Side-chain swaps in a nanobody against a polymerase beta domain protein

The target was a protein region annotated as a polymerase beta domain, from an unclassified member of the Parcubacteria group. The site lay mostly along a helical stretch, where hydrophobic side chains mixed with threonines and acidic residues, and continued through a loop into a short strand.

Target sequence: MDIKAIGKKYNVNALLLFGSREKNEPLHQESDFDVCYIADKSLDFTTETYLITDLITFFHSDKVDICNFRRADPLLKYLIMKDYKALYVKLGYSLAPVEVYAEHTYHDNKRIFEARHLYLKKILA

Starting nanobody: QVQLQESGGGLVQAGGSLRLSCAASGRTDGIVVNGWYRQAPGKERELVATIFSSRRTMYADSVRGRFTIARDNAKNTVYLQMNSLNPEDTAVYYCNAQQLPEDPPSLDDYWGQGTQVTVSS

Co-folded model of the target and the binder:
């Protein structure tokens, strides 16, 4: 099953490869194929299992993992959107607003975490 | 070309434990996904736990924290440790294996015969 068929089967908006694989490392090295899916609704347990299984077939490798972009924390969203390879994008779907969203969300949360860190240092000193 | 044989089922009181085993034989190289399914009377077969050759495990919410799936590669055997059993766990449990063949576009799918687990109150 090709990647376009997988994207349609699971009705996702995008499948994004990230992590060590997208950094152009050789396939024979021990690295995971980390794939993030973007979908309007989160896939349930059984459906995510089937998605991983189909991706194992596609990559011809058992070193595959998936993540749900919607539930990823702000740091992970930022890292994915700064350094991904698009395996599949649904016709008419744009990743540009997702990139902007991930960057803004990360910076907003970074300021909150840094402010809370400084506060904790102040009261614990 | 892969044969699966389940064992370890039986009758157990609520709160008890059982360990199911699924021994694979035949051409077992290239098995990349193992799963345990169950089918209770009047219900459809449902996926309960999955283990990938990457060692990632996934569980249905109904069994999370009580069941553990594990694989012994030396014995070509997959286990399902079931703790804190309750009557709702009563079902026929089936093991499943999916194999990445050398050259085709899809995984080969194999099933065991099933083993009955009965949890009395």
């Amino acid at each position: 099953m090709d990647i376009k068929a997988i994207g349609k089967k699971y009705n996702v908006n995008a499948l994004l490869l990230f992590g060590s694989r997208e950094k152009n490392e050789p396939l024979h090295q021990e690295s995971d194929f980390d794939v993030c899916y973007i979908a309007d609704k989160s896939l349930d347990f059984t459906t995510e299992t089937y998605l991983i299984t189909d991706l194992i077939t596609f990559f011809h490798s058992d070193k595959v993992d998936i993540c749900n972009f919607r539930r990823a924390d702000p740091l992970l969203k930022y890292l994915i959107m700064k350094d991904y390879k698009a395996l599949y994008v649904k016709l008419g779907y744009s990743l540009a607003p997702v990139e902007v969203y991930a960057e803004h969300t990360y910076h907003d949360n970074k300021r909150i975490f840094e402010a809370r860190h400084l506060y904790l240092k102040k009261i614990l000193a | 070309q892969v044969q699966l044989q389940e064992s370890g089922g039986g009758l157990v009181q609520a709160g008890g434990s059982l360990r199911l085993s699924c021994a694979a034989s035949g051409r077992t190289d290239g098995i990349v996904v193992n799963g345990w399914y169950r089918q209770a009377p009047g219900k459809e077969r449902e996926l309960v736990a999955t283990i990938f050759s990457s060692r990632r495990t996934m569980y249905a919410d109904s069994v999370r924290g009580r069941f553990t799936i594990a694989r012994d590669n030396a014995k070509n055997t997959v286990y399902l440790q079931m703790n804190s059993l309750n009557p709702e766990d009563t079902a026929v449990y089936y093991c499943n294996a999916q194999q990445l063949p050398e050259d085709p576009p899809s995984l080969d799918d194999y099933w065991g015969q099933g083993t009955q687990v009965t949890v009395s109150s």

Residues are numbered sequentially along each chain, with no antibody numbering scheme. All structures and outcomes described here were computed from predicted complexes, and none was measured.

In the starting model, the nanobody's framework residues L47 and A60 and its CDR2 residue M58 gathered around the target's F45. Further along CDR2, F52 lay against the target's T49, I52 and I56, S53 hydrogen-bonded to the target's D62, and R56 formed a salt bridge with the target's D65. V32 in CDR1 met the target's I56 and D62. From CDR3, L100 rested on the target's H60 and L107 on its T53. Each variant was made from the running best and compared with it, and every swap was in the nanobody.

The first variant combined F52->G in CDR2 with L100->F in CDR3, and it ranked worse. It could not be placed on the target with confidence. Glycine removed the ring that had covered the target's T49, I52 and I56, while phenylalanine put a larger, stiffer group beside the target's H60. Either change could have disturbed the fit.

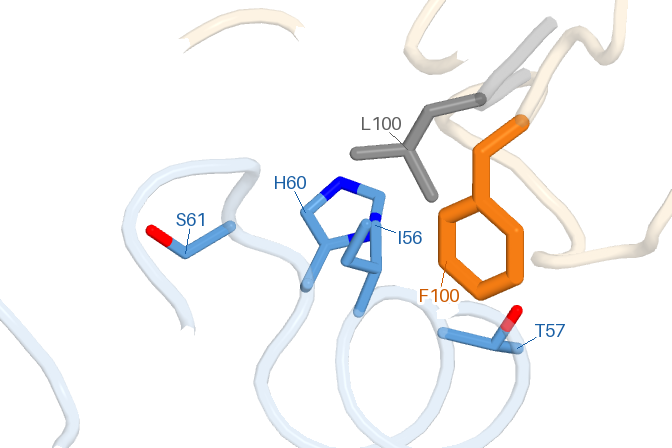
L100->F laid onto the earlier design's pose near the target's I56, T57, H60 and S61, with the old side chain in gray, the new one in orange and target residues in blue. Each close-up shows one of several predicted models, with close polar atoms joined by dashes; the description keeps to bonds found in a majority of the models.

Y59->V in CDR2 together with L100->S gave a predicted loss. Y59 had only grazed the target's F45, whereas L100 had packed against its H60. A small, polar serine would offer much less surface there, but with no reliable model of the complex, neither swap could be singled out.

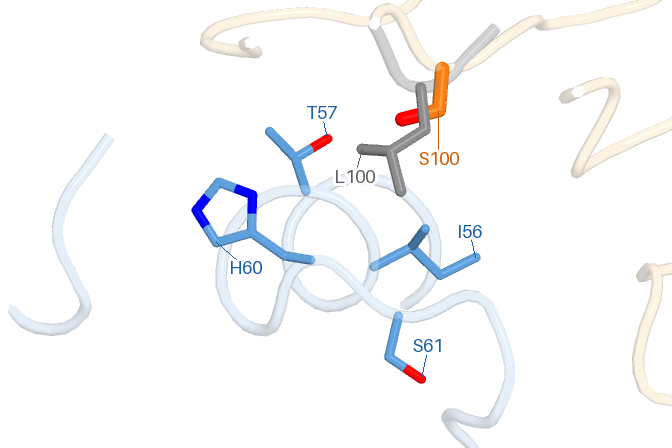
L100->S beside the target's I56, T57, H60 and S61.

D103->I, alone in CDR3, was predicted to be tolerated, leaving the rank about the same. Neither aspartate nor isoleucine made a lasting contact with the target, which probably explained why trading a charge for a hydrophobic group mattered so little. The starting design remained the running best.

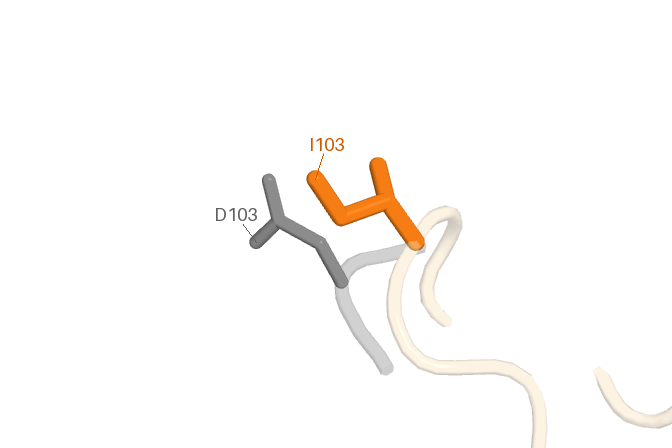
D103->I, with no target residue close enough to be drawn.

The variant carrying Y59->R and L100->N was expected to be a weaker binder. Its placement on the target was uncertain. Arginine brought a charge to a position at the fringe of the target's F45, and asparagine put a polar amide where leucine had met the target's H60. Asparagine is close to leucine in size, so lost hydrophobicity was one possible cause, though position 59 had changed too.

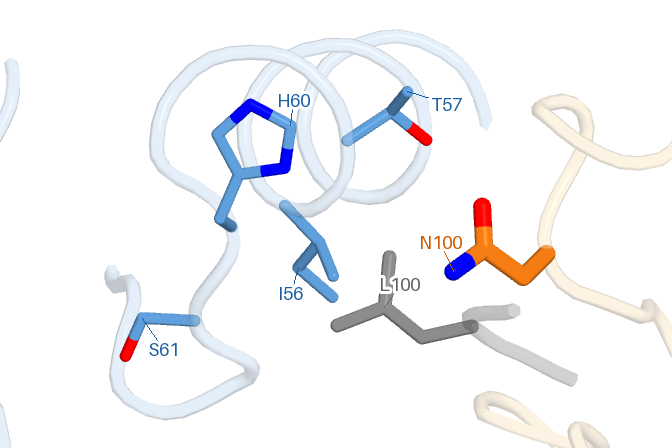
L100->N near the target's I56, T57, H60 and S61.

Two CDR3 swaps, P101->Y and L107->D, were predicted to be damaging as a pair. No dependable binding arrangement emerged. P101 had lightly touched the target's H60, and L107 had packed on its T53. Aspartate would give up that packing and bring a negative charge near the target's D54, while replacing a proline could reshape the loop. Both explanations remained conjecture.

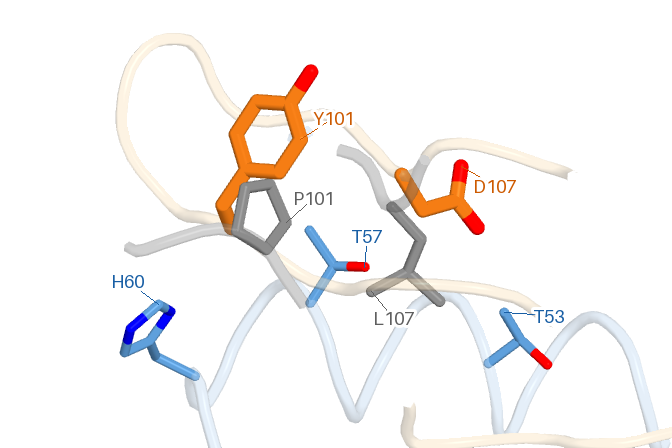
L107->D and P101->Y laid onto the earlier design's pose, with the target's T53, T57 and H60.

V32->P in CDR1 with S106->D in CDR3 ranked worse. V32 had sat against the target's I56 and D62, and S106 had only brushed its T57. Proline restricts the backbone and lacks an amide hydrogen, so it may have distorted CDR1, and aspartate added charge opposite an already acidic site. The predicted complex was too uncertain to tell these effects apart.

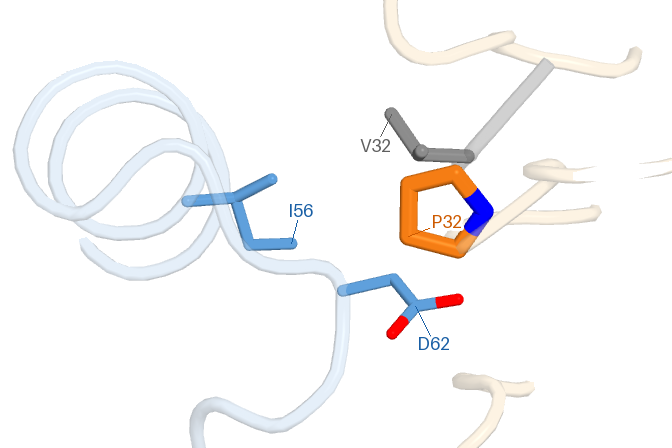
V32->P next to the target's I56 and D62.

P105->G in CDR3 produced a large predicted gain and became the running best. Proline had made slight contact with the target's M1 and T57, and glycine kept only the touch on T57. Elsewhere, the backbone of the nanobody's P101 gained a hydrogen bond to the target's H60, while its V32 lost packing on the target's I56. Since glycine added no side chain, the benefit probably came through the backbone, with a more flexible CDR3 settling differently against the target.

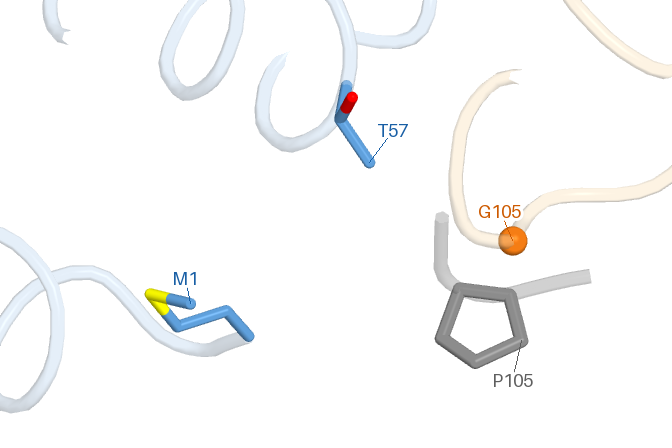
P105->G with the target's M1 and T57.

The CDR2 pair R56->Y and Y59->M ranked far worse. In the running best, R56 had packed against the target's I52 and D65, formed a salt bridge with D65 and hydrogen-bonded to the backbone of the target's I66. Tyrosine could not supply the positive charge, and the variant had no trustworthy pose. Losing the salt bridge was a plausible cause, although methionine at 59, where tyrosine had skimmed the target's F45, may have contributed.

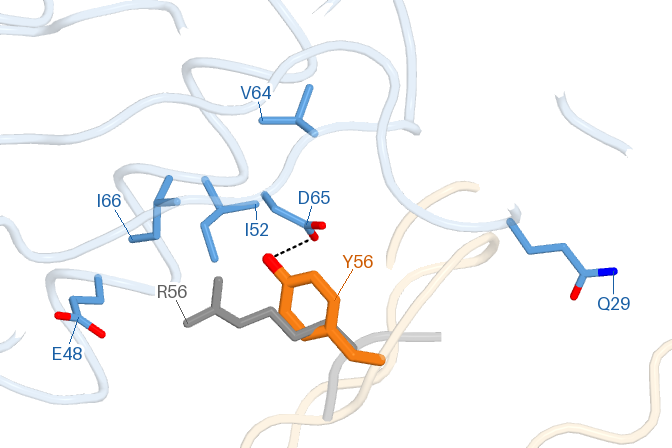
R56->Y among target residues including E48, I52, D65 and I66.

With R56->K and L107->R, the design was expected to be a stronger binder, and both swaps were carried forward. Lysine kept the packing and salt bridge with the target's D65 but gave up the contacts with its I52 and I66. Arginine at 107 still packed on the target's T53, as leucine had, and added a salt bridge to its D54 and a hydrogen bond to its T57. Arginine suits such a surface because its hydrocarbon stem can lie along a helix while its charged tip reaches polar groups.

The rest of the interface shifted as well. The nanobody's V32 regained the target's I56, its V33 met the target's T53, and its Y37 hydrogen-bonded to the target's Y50. Its F52 lost packing on the target's T49, and the backbones of its P101 and E102 lost hydrogen bonds to the target's H60. The new polar contacts at 107 were an appealing explanation, but the gain belonged to the pair.

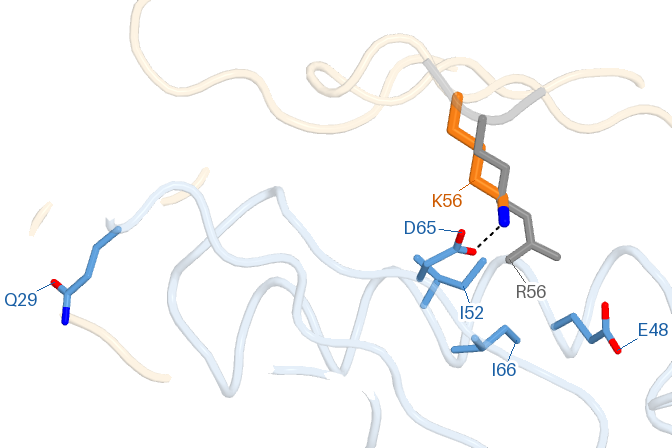
R56->K among target residues including E48, I52, D65 and I66.

G105->M and S106->H, neighbors in CDR3, brought a large predicted loss. By this point G105 made a backbone-to-backbone hydrogen bond with the target's M1, while S106 still lay at the edge of its T57. The variant found no convincing position on the target. Two bulky side chains may have crowded the loop, or methionine may have ruled out a backbone shape that glycine allowed.

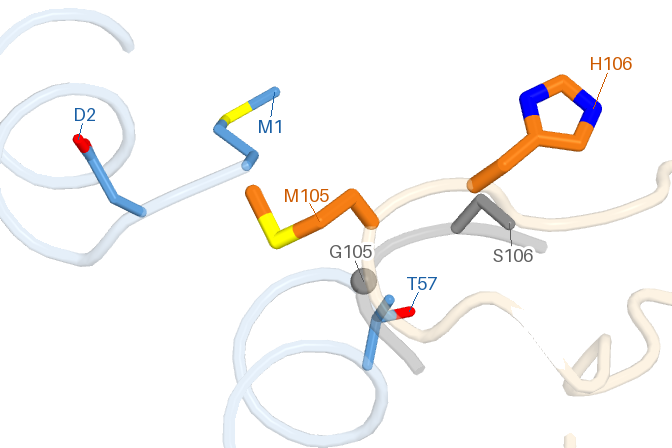
G105->M and S106->H near the target's M1, D2 and T57.

Combining D103->I with S106->L made no appreciable difference to the rank, and neither swap was kept. Isoleucine came just within reach of the target's H60, and leucine touched its T57 as lightly as serine had. The nanobody's Y37 lost its hydrogen bond to the target's Y50, and its K56 lost packing on the target's D65. The added hydrophobic groups apparently found little to bury themselves against.

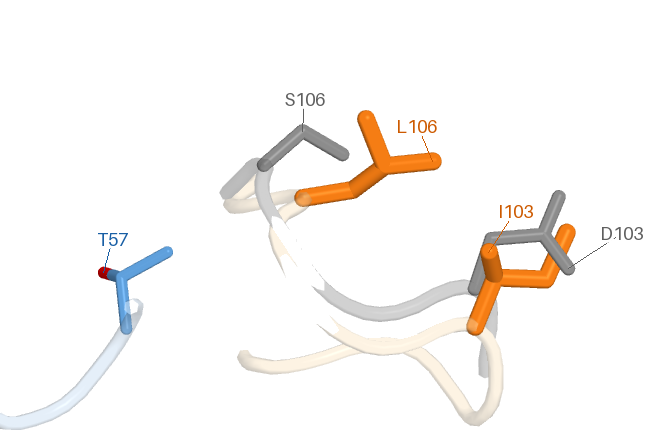
S106->L and D103->I, with the target's T57.

Q98->V and P101->L, both in CDR3, were predicted to be advantageous together and gave the new running best. Glutamine had hardly reached the target's T53, whereas valine packed against it, a reasonable match between a compact hydrophobic group and threonine's methyl. Leucine at 101 stayed as marginal to the target's H60 as proline had been.

Nearby, the nanobody's G105 gained a backbone-to-backbone hydrogen bond with the target's T57, and its R107 shifted its packing from the target's T53 to T57. The bond from its Y37 to the target's Y50 disappeared. Better packing at 98 and a freer backbone at 101 could each have helped.

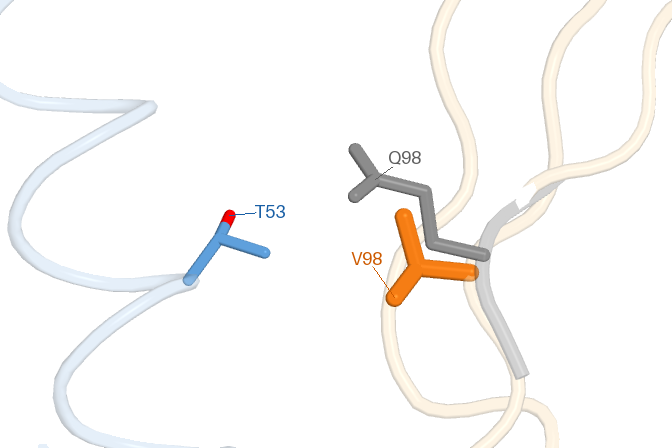
Q98->V beside the target's T53.

S106->E left the design ranked about level with the running best and was not adopted. Glutamate, like serine, only skirted the target's T57. With leucine also tolerated in an earlier pair, this side chain seemed to have little role at the interface.

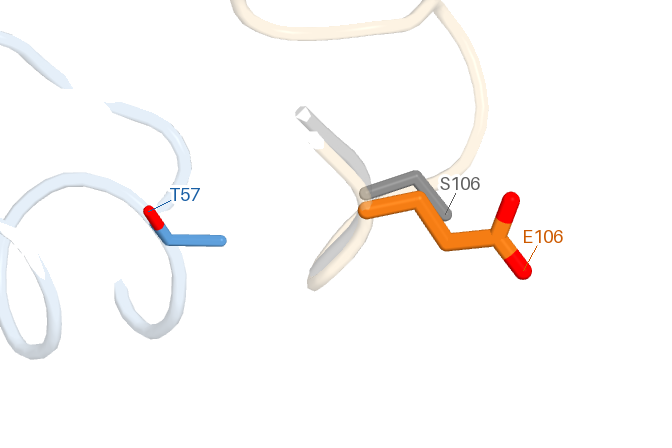
S106->E beside the target's T57.

For S54->N in CDR2, the prediction was essentially unchanged. Serine had made glancing contact with the target's D62, and the longer asparagine also brushed its V64. Neither gained a firm hold, and serine stayed.

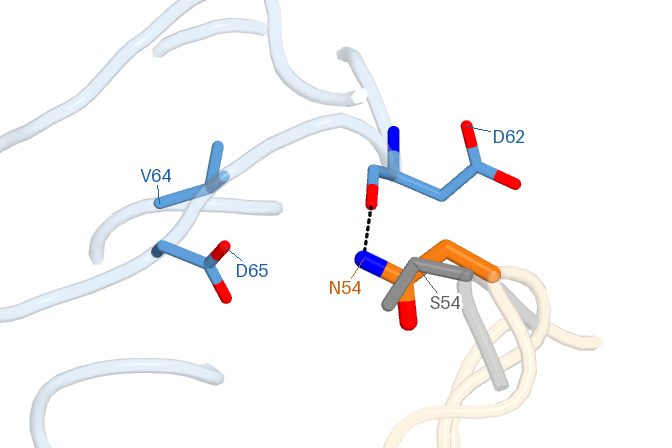
S54->N near the target's D62, V64 and D65.

S53->G in CDR2 with D103->I was predicted to be tolerated, without displacing the running best. Glycine gave up serine's hydrogen bond and packing with the target's D62, and position 103 lost a faint touch on the target's H60. Meanwhile, the nanobody's F52 regained the target's T49, and its R55 formed a salt bridge with the target's D65. Those contacts may have offset the losses.

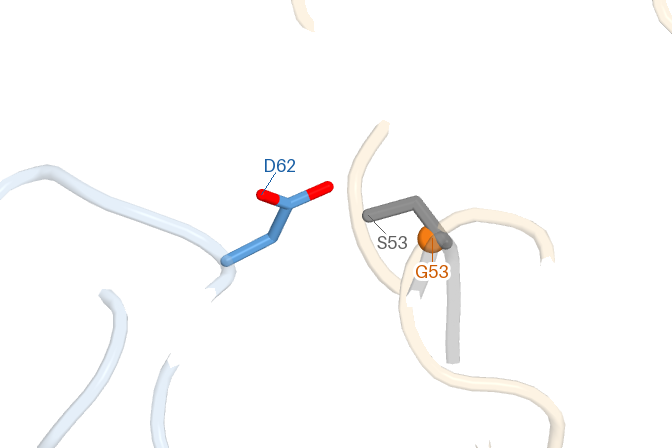
S53->G next to the target's D62.

R107->F on its own was expected to be a much weaker binder. Phenylalanine still packed on the target's T57, but it could make neither the salt bridge to the target's D54 nor the hydrogen bond to T57. The nanobody's G105 also lost its backbone bond to that threonine, and a new one from its L101 backbone to the target's H60 evidently did not compensate. This single swap suggested that arginine's charge and hydrogen bonding mattered well beyond its bulk.

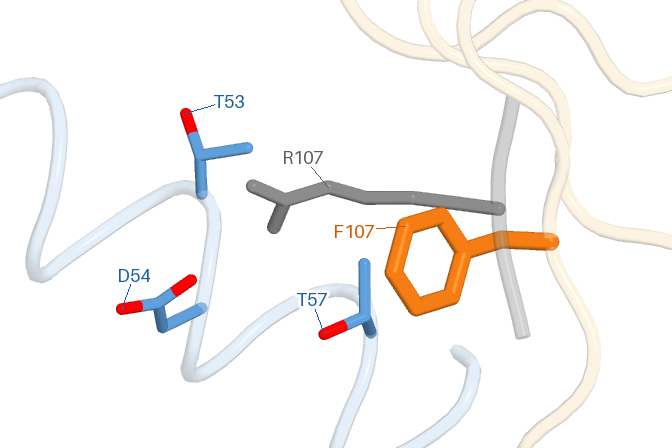
R107->F with the target's T53, D54 and T57.

Made alone, S53->G ranked about the same as the running best, so serine was retained. The hydrogen bond and packing with the target's D62 again dwindled to a light touch, and the nanobody's F52 again picked up the target's T49. The new salt bridge from its R55 did not recur, so that bridge was apparently not needed to absorb the loss.

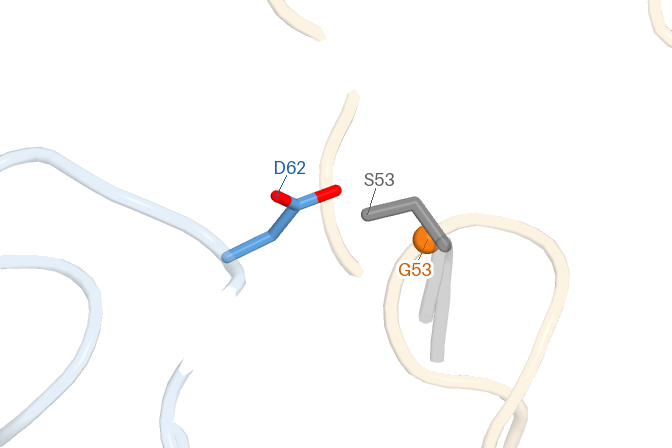
S53->G as a single swap, beside the target's D62.

L100->F, with no accompanying swap, was predicted to be severely damaging. Leucine had by then nestled among the target's I56, T57, H60 and S61. Phenylalanine kept contact with I56, H60 and S61 but lost T57, a modest change that did not fully explain so large a drop. A flat ring may have fitted this spot less well than a branched chain. Along with the earlier losses involving phenylalanine, serine and asparagine, each confounded by a second swap, this suggested that both shape and hydrophobicity counted here.

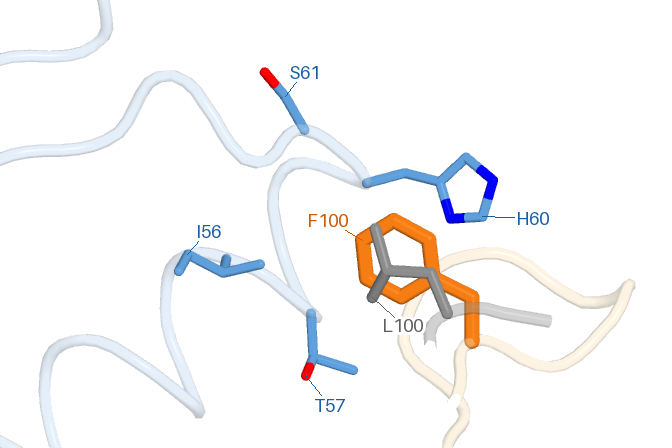
L100->F as a single swap, among the target's I56, T57, H60 and S61.

The best design overall carried R56->K, Q98->V, P101->L, P105->G and L107->R. It ranked far better than the starting nanobody, and its interface was predicted with confidence.

Final nanobody: QVQLQESGGGLVQAGGSLRLSCAASGRTDGIVVNGWYRQAPGKERELVATIFSSRKTMYADSVRGRFTIARDNAKNTVYLQMNSLNPEDTAVYYCNAVQLLEDPGSRDDYWGQGTQVTVSS

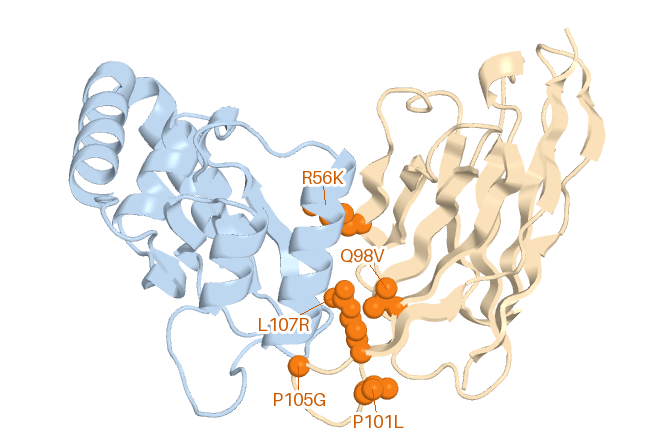
The whole final complex, with the target in pale blue, the nanobody in pale orange and the side chains that differ from the start as orange spheres.

Against this target, the predictions favored a CDR3 fitted closely to the helix and the loop after it. Single swaps gave the clearest support to leucine at 100 among the target's I56, T57, H60 and S61, arginine at 107 reaching its D54 and T57, and glycine in place of proline at 105. Valine at 98 on the target's T53, leucine at 101, and lysine at 56 opposite the target's D65 were favored only as members of pairs. The nanobody's V32, L47, T50, F52, M58 and A60 supplied packing across the target's F45, T49, I52 and I56, though none was tested alone.

The predictions were fairly indifferent to the nanobody's position 103, to glycine at 53, to asparagine at 54, and to leucine or glutamate at 106. They argued most directly against phenylalanine at 100 or 107. With less certainty, they also disfavored polar residues at 100, an acid at 107, a bulky residue at 105, proline at 32, and removing the ring at 52 or the positive charge at 56.